Biochemist: The target is an ATP-dependent DNA ligase from Actinoplanes nipponensis, perhaps only one domain of it, and the binder is a nanobody. The surface it covers is largely nonpolar: a loop near the start of the chain, neighbouring strands and part of a helix, with acidic side chains among them. Numbering simply runs along each chain as shown.

Target sequence: MPMDAAPGPAFVLHDHRKPRPHFDLRLEQDGVLRSWALPRGLPTDPARNRLAIAVPDHALDHLTYTDADKFIADIGWWQEEDSNERRLLFTLHGRVAARRYALIHTDGTSWLAHLTKDQPAA

Starting nanobody: DVQLQESGGGLVQAGGSLRLSCAASGSISSFAAMGWWRQAPGKEREFVARIFKVGVTQLADSVKGRFTISIDSAENTLALQMNRLKPEDTAVYYCFAIGKGQYWGQGTQVTVSS

Predicted starting complex, target first:
């Protein structure tokens, strides 16, 4: 049953070179890794959103998977802050920093990744 | 089929220390993360600590500064070093691992007497 008050589920950001250089953001949810491909990675500027493309779920052991073309750019845990049918607001707690983002569904498999102006205290 | 086995539980006086171990049926390097949860009588199971394969760790606020989670590569075990134990730490401690799914051990009893 629920494990309330626990740190959130795991996430990984993969740096992936094939078929073209991109990143994959994977969020553990409901026993799988919900995943988006990010052609330009996560946004670094609240004024500039970036494309995220929803891709099929992955098994949990993919959290630390690496090979010659896939590396771990960041890993840690994430926390859902708010959600509705078109938007997920969340914080990634990575190796060195926590960063708060939104994923906003636009059409089909296309989403926008947005770095929020307000960020959690370090 | 993954199997996890805890050991090292027991009775200890408040202020004392205990070291829990968790052995896995295969190499622990194949898991993305391993950790510990605990359940006191009449309470819900609560998170204690987690370590990711790459070394990132998380501890519950109630145990920070007192507990340390680590992987012992030579022994192929996950460990939880518990120092400055309090009666409130009394619980069954469960090892867990994240691989293709989530896996849990049978639990080991820790009892801290005043």
């Amino acid at each position: 049953m629920p494990m309330d008050a626990a740190p959130g589920p795991a996430f990984v950001l993969h740096d992936h070179r094939k078929p073209r250089p991109h990143f994959d953001l994977r969020l553990e949810q409901d026993g799988v890794l919900r995943s988006w491909a990010l052609p330009r990675g996560l946004p670094t500027d609240p004024a500039r959103n970036r494309l995220a493309i929803a891709v099929p779920d992955h098994a949990l052991d993919h959290l630390t998977y690496t090979d010659a073309d896939k590396f771990i750019a960041d890993i840690g845990w994430w926390q859902e802050e708010d959600s509705n049918e078109r938007r997920l607001l969340f914080t990634l707690h990575g190796r060195v920093a926590a960063r708060r983002y939104a994923l906003i569904h636009t059409d089909g498999t296309s989403w926008l990744a947005h770095l929020t102006k307000d960020q959690p205290a370090a | 089929d993954v199997q996890l086995q805890e050991s090292g539980g027991g009775l200890v006086q408040a202020g004392g220390s205990l070291r829990l171990s968790c052995a896995a049926s295969g190499s622990i390097s194949s898991f993305a993360a391993m950790g510990w949860w605990r359940q006191a009588p009449g309470k819900e199971r609560e998170f204690v600590a987690r370590i990711f394969k790459v070394g990132v760790t998380q501890l519950a606020d109630s145990v920070k500064g007192r507990f340390t989670i680590s992987i012992d590569s030579a022994e192929n075990t996950l460990a939880l070093q518990m120092n400055r134990l309090k009666p409130e730490d009394t619980a069954v401690y469960y090892c867990f691992a994240i691989g293709k799914g989530q896996y849990w051990g049978q639990g080991t009893q820790v009892t801290v007497s005043s």

How does the nanobody sit on that surface?

Structural biologist: CDR2 covers the middle. Its Phe52 lies against the target's Ala10, Ile75 and Gly76, Gln58 rests on Pro7 and Trp77, and the Arg50 side chain hydrogen-bonds to the backbone of Gly8. Ala32 in CDR1 and Ile98 in CDR3 meet the helix at Leu63 and Leu60. CDR3 also reaches two acids: Lys100 forms a salt bridge with Asp61, and Gln102 hydrogen-bonds to Glu28. All of this is computed, structures and outcomes alike: each effect is an interface score from a model that predicts structures, and no experiment has confirmed any of them.

Biochemist: Start with Phe52Tyr in CDR2, which adds a hydroxyl to an aromatic ring. What happens?

Structural biologist: Predicted binding is reduced, so the starting nanobody remains the working design. Phe52 sits on Ala10, Ile75 and Gly76, a nonpolar spot, whereas the model can't place Tyr52 with confidence. The added polar group may suit those neighbours less well.

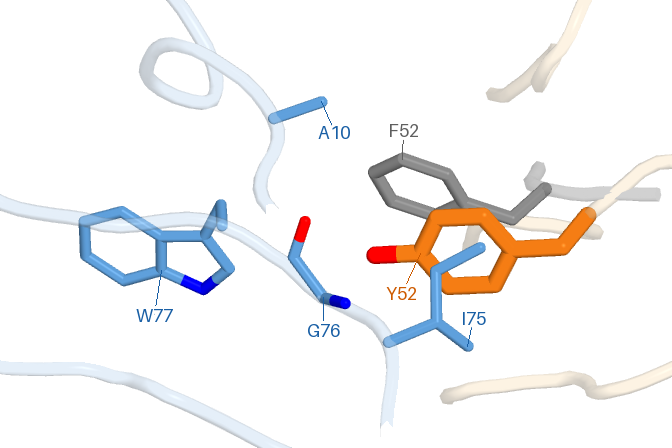
Phe52Tyr in close-up, with the old side chain in gray, the new one in orange and the target's Ala10, Ile75, Gly76 and Trp77 in blue. These views use one predicted model apiece and draw its polar contacts as dashes; the discussion ignores those that don't recur across predictions.

Biochemist: Next is Gln102Asn in CDR3, the same amide on a side chain one carbon shorter.

Structural biologist: The predicted effect is close to nil, and the substitution is not carried forward. Gln102 hydrogen-bonds to the target's Glu28; Asn102 makes only slight contact with Glu28 and Leu60. Perhaps the shorter side chain falls short, but the lost bond seems to cost little here.

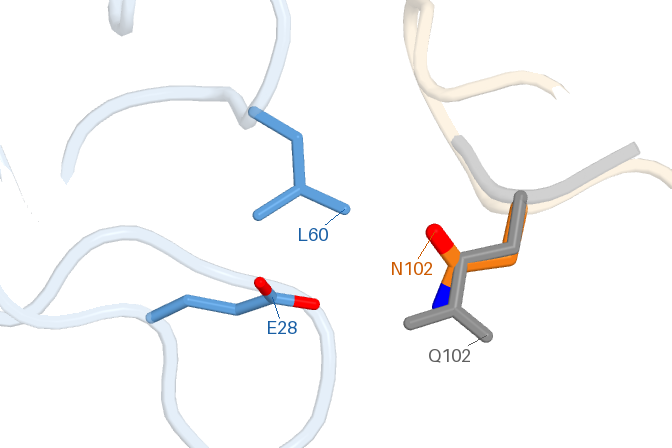
Gln102Asn in close-up, with the target's Glu28 and Leu60.

Biochemist: Now a pair, Val56Glu + Lys100Phe. One puts an acid into CDR2, and the other swaps a positive charge in CDR3 for an aromatic ring.

Structural biologist: This variant ranks lower, and the working design stands. Val56 had only marginal contact with the target's Ile75 and Arg95, while Lys100 packed against Asp61 and formed a salt bridge with it. Neither new side chain is confidently placed. Phe100 can't form a salt bridge, which may contribute, but the two changes came together and their shares can't be separated.

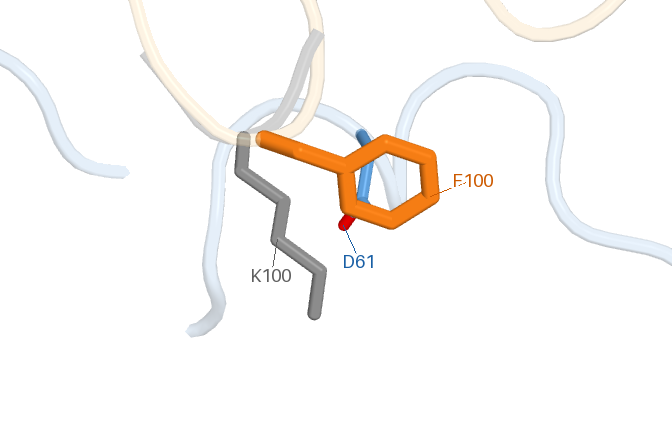
Lys100Phe in close-up, the variant laid onto the earlier design's pose, with the target's Asp61.

Biochemist: Gln58Phe, also in CDR2, trades a polar amide for an aromatic ring.

Structural biologist: Predicted binding is greatly improved, and Phe58 joins the working design. Gln58 rested on the target's Pro7 and Trp77. Phe58 keeps Trp77, gives up Pro7 and adds Gly76 and Gly94, while Ala32 now also touches Thr64. A likely reason is that a nonpolar aromatic ring suits the area beside Trp77 better than an amide does.

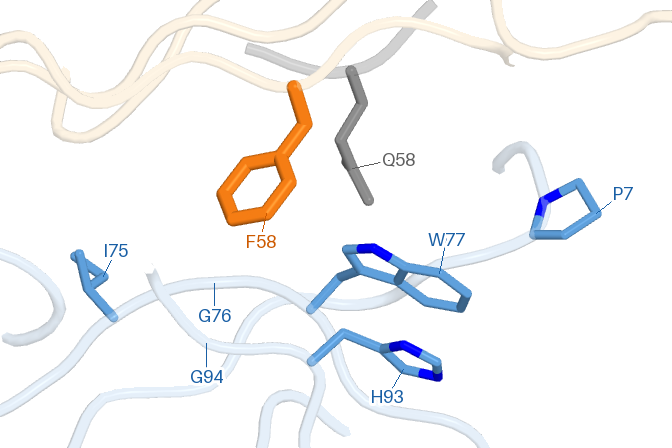
Gln58Phe in close-up, with the target's Pro7, Ile75, Gly76, Trp77, His93 and Gly94.

Biochemist: With Phe58 in place, consider Gly101Ile in CDR3, from no side chain to a bulky nonpolar one.

Structural biologist: It ranks about level with the working design, which is kept. Gly101 has only a faint contact with the target's Leu60, and so does Ile101. The added nonpolar surface apparently finds little to cover.

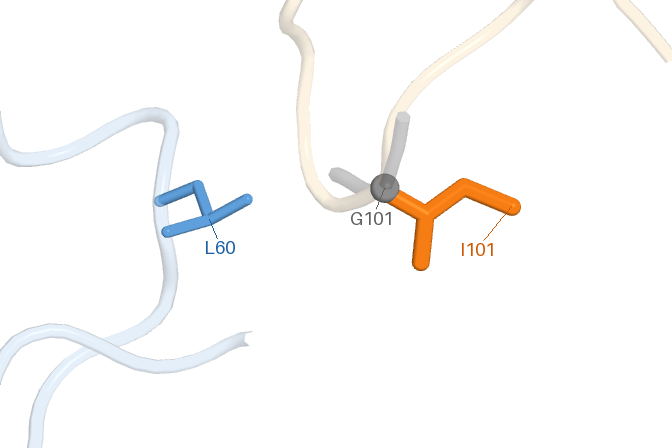
Gly101Ile in close-up, with the target's Leu60.

Biochemist: Ala32Leu enlarges a small nonpolar side chain in CDR1.

Structural biologist: That is expected to hurt badly, and Ala32 stays. Ala32 packs against the target's Leu63 and Thr64, but Leu32 has no reliable position in the model. Since both residues are nonpolar, size is the likelier problem.

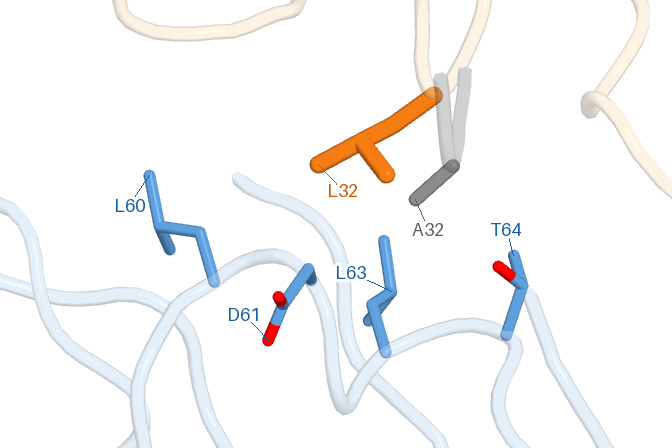
Ala32Leu in close-up, with the target's Leu60, Asp61, Leu63 and Thr64.

Biochemist: What of Lys53Ile in CDR2, which removes a positive charge but keeps some bulk?

Structural biologist: The variant ranks lower, so Lys53 is retained. Lysine and isoleucine both pack on the target's Thr64, so the listed contact doesn't account for the drop. Loss of the charge is one possible cause, though no charged partner shows up in the contacts.

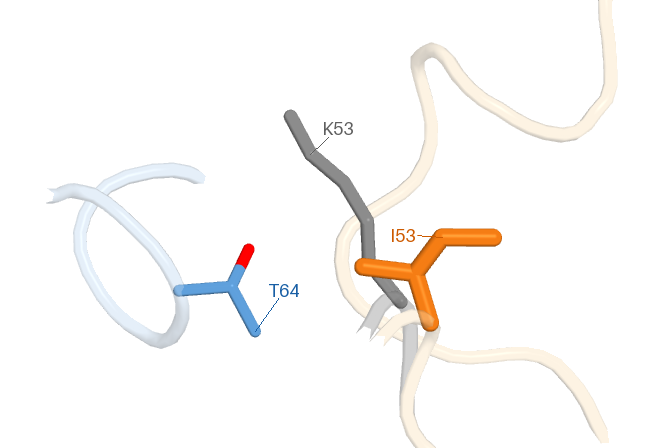
Lys53Ile in close-up, with the target's Thr64.

Biochemist: Another pair: Arg50Ile + Gly99Gln. CDR2 loses a charged side chain, and CDR3 gains a polar one.

Structural biologist: Predicted binding falls sharply, and neither substitution is adopted. The Arg50 side chain hydrogen-bonds to the backbone of the target's Gly8; Ile50 can't, and only grazes Ala5 and Ala6. Residue 99 holds its backbone-to-backbone hydrogen bond with Asp61 as glutamine too. That points towards position 50, but this pair alone can't prove it.

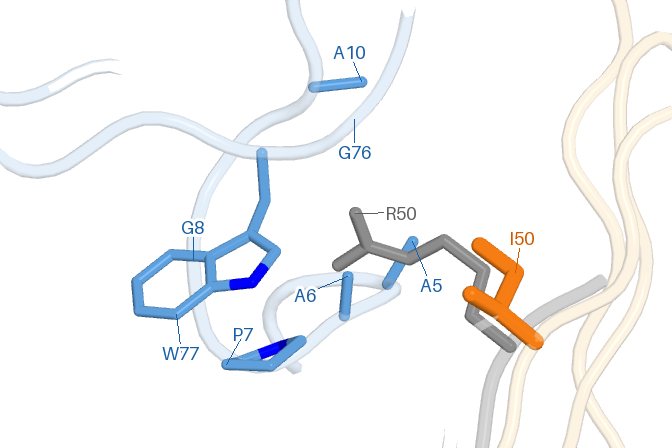
Arg50Ile in close-up, with the target's Ala5, Ala6, Pro7, Gly8, Ala10, Gly76 and Trp77.

Biochemist: Back to position 52, this time with Phe52Leu: still nonpolar, no longer aromatic.

Structural biologist: The predicted effect is strongly negative, and Phe52 remains. In the working design it covers the target's Ala10, Leu63, Ile75 and Gly76. Leu52 has no dependable placement. Nonpolar character alone seems insufficient here, so the aromatic ring probably matters.

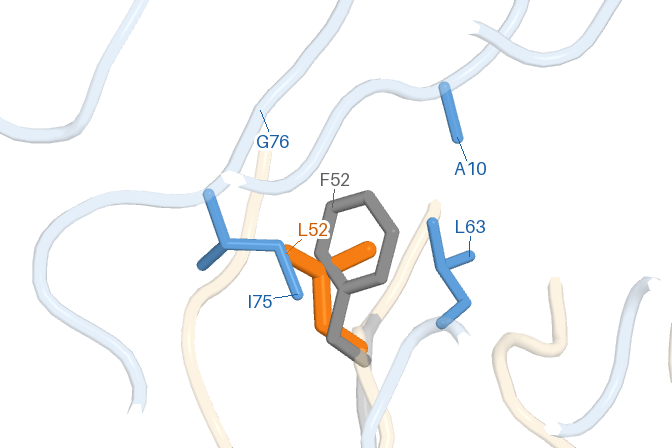
Phe52Leu in close-up, the variant laid onto the earlier design's pose, with the target's Ala10, Leu63, Ile75 and Gly76.

Biochemist: Arg50Lys keeps the positive charge but changes the group that carries it. How does it fare?

Structural biologist: It ranks far lower, and Arg50 is kept. Lys50 still hydrogen-bonds to the backbone of the target's Gly8, so losing that bond can't be the reason. Trp37, a framework residue of the binder, no longer packs on Ala6, but the contacts don't settle whether that matters. Charge, at least, is not enough at this position.

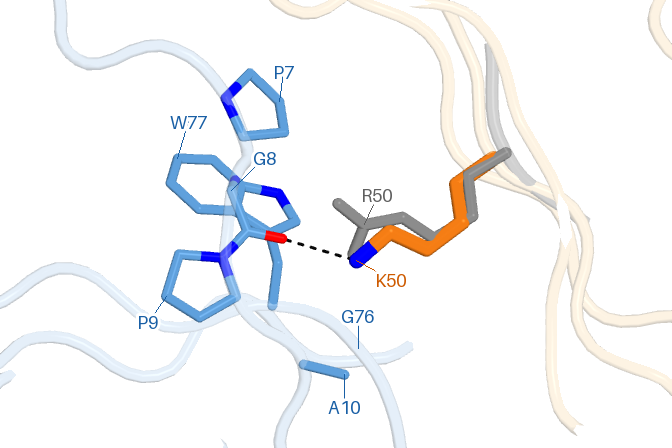
Arg50Lys in close-up, with the target's Pro7, Gly8, Pro9, Ala10, Gly76 and Trp77.

Biochemist: Ala32Phe puts an aromatic ring at the CDR1 position.

Structural biologist: Predicted binding is again much reduced, and the alanine stays. Its contacts with the target's Leu63 and Thr64 give way to a phenylalanine that the model can't position with confidence. As with leucine, the side chain is probably too large for the space.

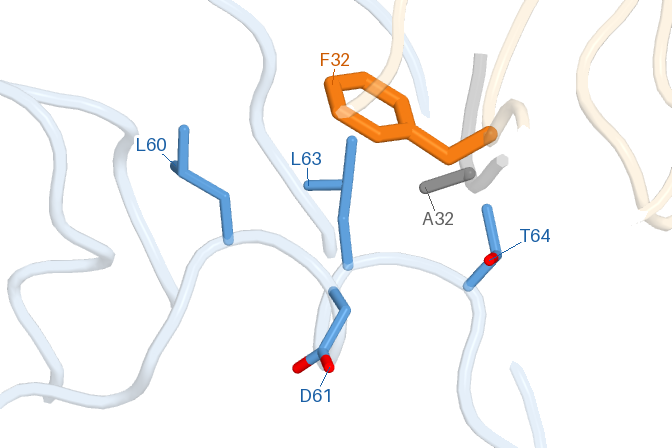
Ala32Phe in close-up, with the target's Leu60, Asp61, Leu63 and Thr64.

Biochemist: Phe52Tyr deserves a second look, now that Phe58 is its neighbour in CDR2.

Structural biologist: This time it ranks roughly equal to the working design, which still keeps Phe52. Tyr52 is now clearly placed: it holds the target's Ala10, Ile75 and Gly76, loses Leu63 and hydrogen-bonds to the backbone of Gly76. The binder's Tyr94 also gains a contact with Met3. The new hydrogen bond may offset the cost of a more polar ring, so the effect of tyrosine seems to depend on the rest of the interface.

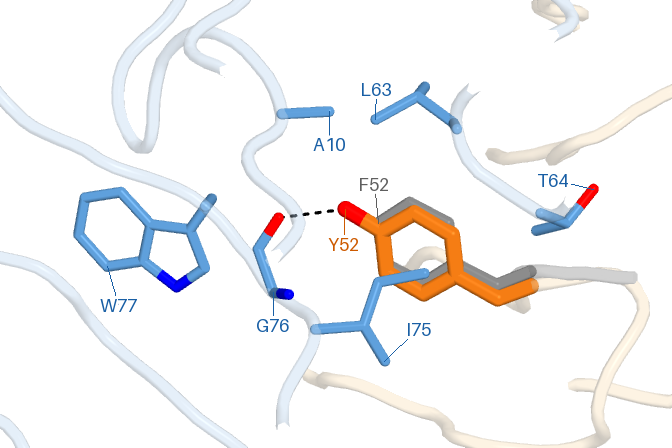
Phe52Tyr in close-up on the later design, with the target's Ala10, Leu63, Thr64, Ile75, Gly76 and Trp77.

Biochemist: Gly99Lys + Gly101Lys brings two positive charges into CDR3.

Structural biologist: Predicted binding is essentially unchanged, and both glycines stay. Lys99 retains the backbone-to-backbone hydrogen bond with the target's Asp61, and Lys101, like Gly101, has only a weak contact with Leu60. That bond doesn't rely on a side chain, which may be why the swap is tolerated. The extra charge brings no visible gain.

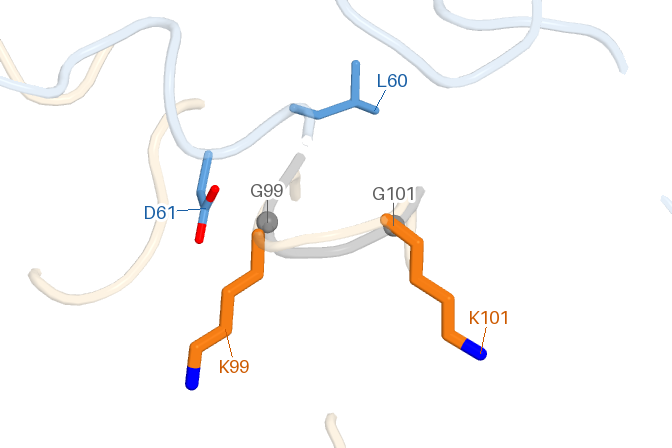
Gly99Lys + Gly101Lys in close-up, with the target's Leu60 and Asp61.

Biochemist: Ile98Met in CDR3 exchanges a branched nonpolar side chain for a longer, unbranched one.

Structural biologist: It ranks higher, and Met98 enters the working design alongside Phe58. Both side chains pack on the target's Leu60, so the contact list explains little. Methionine's greater flexibility may let it fit the helix better. Trp37 loses its contact with Ala6 here too, yet the variant improves, so that loss is a poor explanation for the failure of Arg50Lys.

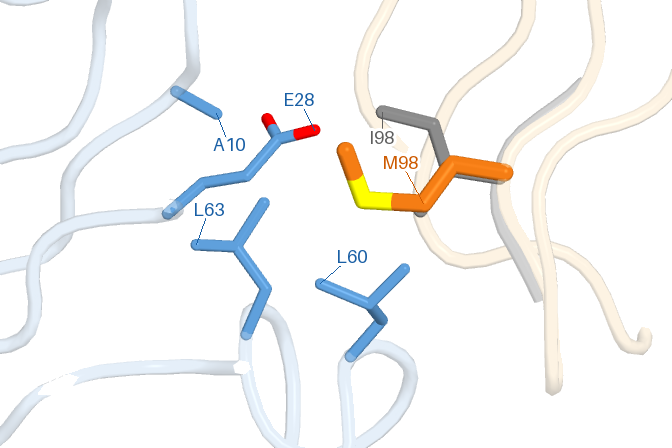
Ile98Met in close-up, with the target's Ala10, Glu28, Leu60 and Leu63.

Biochemist: Phe58Gly strips the side chain from position 58 altogether.

Structural biologist: This is expected to hurt severely, and Phe58 stays. The ring's contacts with the target's Gly76, Trp77 and Gly94 vanish, and Gly58 makes no lasting contact of its own. With no side chain, it has nothing to cover that nonpolar area.

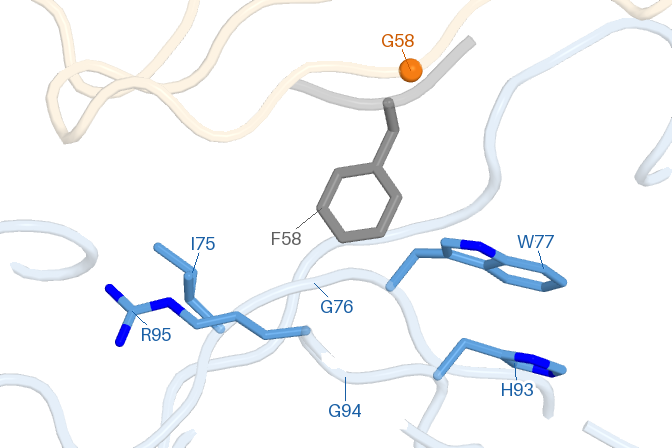
Phe58Gly in close-up, with the target's Ile75, Gly76, Trp77, His93, Gly94 and Arg95.

Biochemist: Lys53His offers a different polar side chain, usually with little charge at neutral pH.

Structural biologist: The variant drops in rank, and Lys53 is kept. His53 still packs on the target's Thr64, just as Ile53 did, so contact again fails to explain the result. Both replacements weaken or remove the positive charge, which fits the pattern without proving the cause.

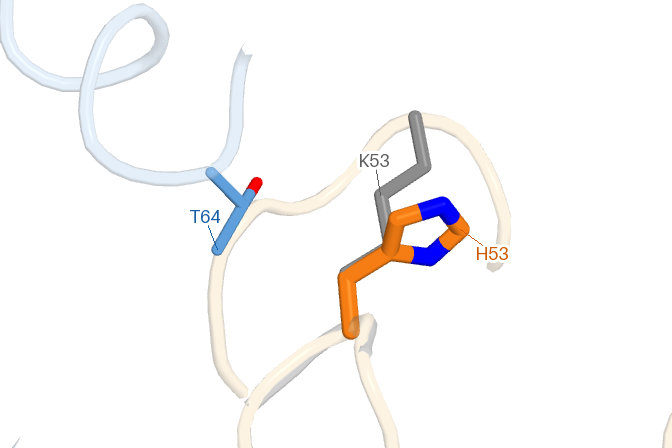
Lys53His in close-up, with the target's Thr64.

Biochemist: Arg50Gln keeps a polar side chain at position 50 but drops the charge.

Structural biologist: The predicted effect is strongly negative, and Arg50 remains. Gln50 has no stable contact with the target, so the hydrogen bond to the backbone of Gly8 is gone. Ala32 also loses Thr64, and Gly99 loses its backbone bond with Asp61. The shorter, uncharged side chain seems a poor substitute, and the disturbance reaches beyond its own position.

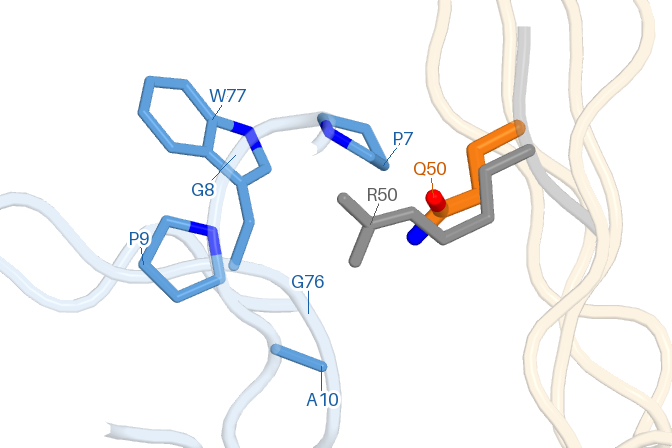
Arg50Gln in close-up, with the target's Pro7, Gly8, Pro9, Ala10, Gly76 and Trp77.

Biochemist: And Gly101Lys + Gln102Tyr, which gives CDR3 a charge and an aromatic ring side by side?

Structural biologist: Predicted binding is improved, and both substitutions are carried forward. Gln102 already hydrogen-bonded to the target's Glu28 and packed on Leu60. Tyr102 keeps both and packs on Glu28 as well, while Lys101 still has only a faint contact with Leu60. Elsewhere, Trp37 gains Ala5, Phe47 gains Ala6 and Met98 gains Leu63. Tyrosine's ability to pack and hydrogen-bond at once may explain the gain, but the pair was not split, so the credit remains shared.

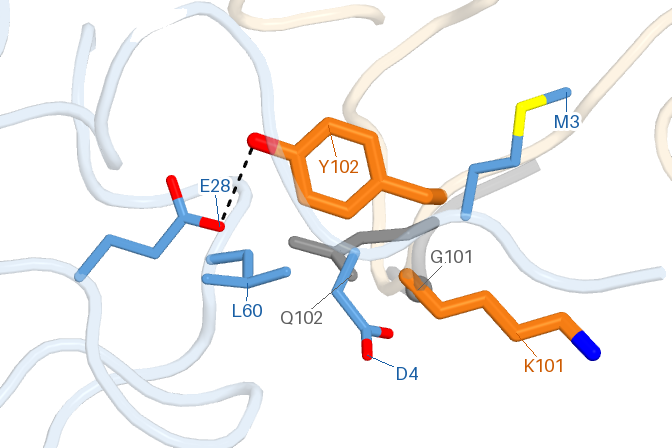
Gly101Lys + Gln102Tyr in close-up, with the target's Met3, Asp4, Glu28 and Leu60.

Biochemist: Which design comes out on top?

Structural biologist: This last one, carrying Gln58Phe, Ile98Met, Gly101Lys and Gln102Tyr. It ranks far above the starting nanobody, and its interface is confidently predicted.

Final nanobody: DVQLQESGGGLVQAGGSLRLSCAASGSISSFAAMGWWRQAPGKEREFVARIFKVGVTFLADSVKGRFTISIDSAENTLALQMNRLKPEDTAVYYCFAMGKKYYWGQGTQVTVSS

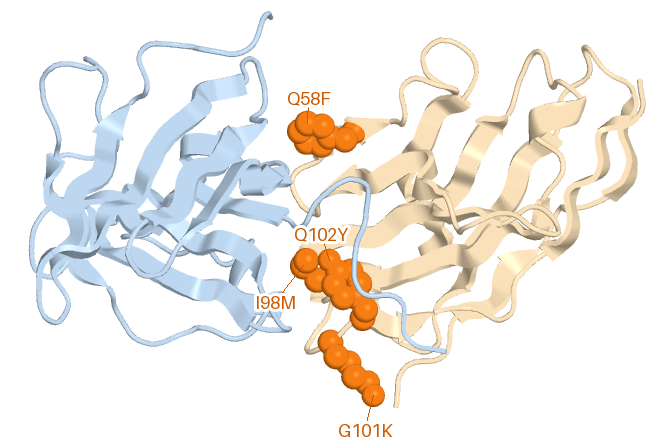
The whole final complex, with the target in pale blue, the binder in pale orange and the side chains that differ from the start as orange spheres.

Biochemist: So what does this target want from a binder?

Structural biologist: In CDR2, the predictions favor an aromatic ring at position 58, beside the target's Gly76, Trp77 and Gly94; both glutamine and glycine do worse there. At position 52 they favor phenylalanine over Ala10, Ile75 and Gly76. Tyrosine can match it in one background but not in another, and leucine fares badly. Position 50 wants arginine specifically: lysine and glutamine both rank far lower, as does isoleucine in a pair. Lysine is the best residue tried at position 53, for reasons the contacts leave open.

Biochemist: And the other two loops?

Structural biologist: Position 32 in CDR1 should stay small, because leucine and phenylalanine both cost a great deal. In CDR3, methionine is preferred to isoleucine at position 98, against Leu60. Position 99 contributes through its backbone, and position 101 tolerates varied side chains with little effect. Tyrosine at position 102 looks promising beside Glu28 and Leu60, though it was only seen together with Lys101. Replacing Lys100, which faces Asp61, looks risky, but that rests on a single paired variant.

Biochemist: What should be avoided, then?

Structural biologist: The predictions disfavor bulk at position 32, any replacement tried for Arg50, and the loss of the aromatic ring at 52 or 58. They also warn against judging by contacts alone: Lys50 keeps its hydrogen bond and Ile53 its packing, yet both rank lower.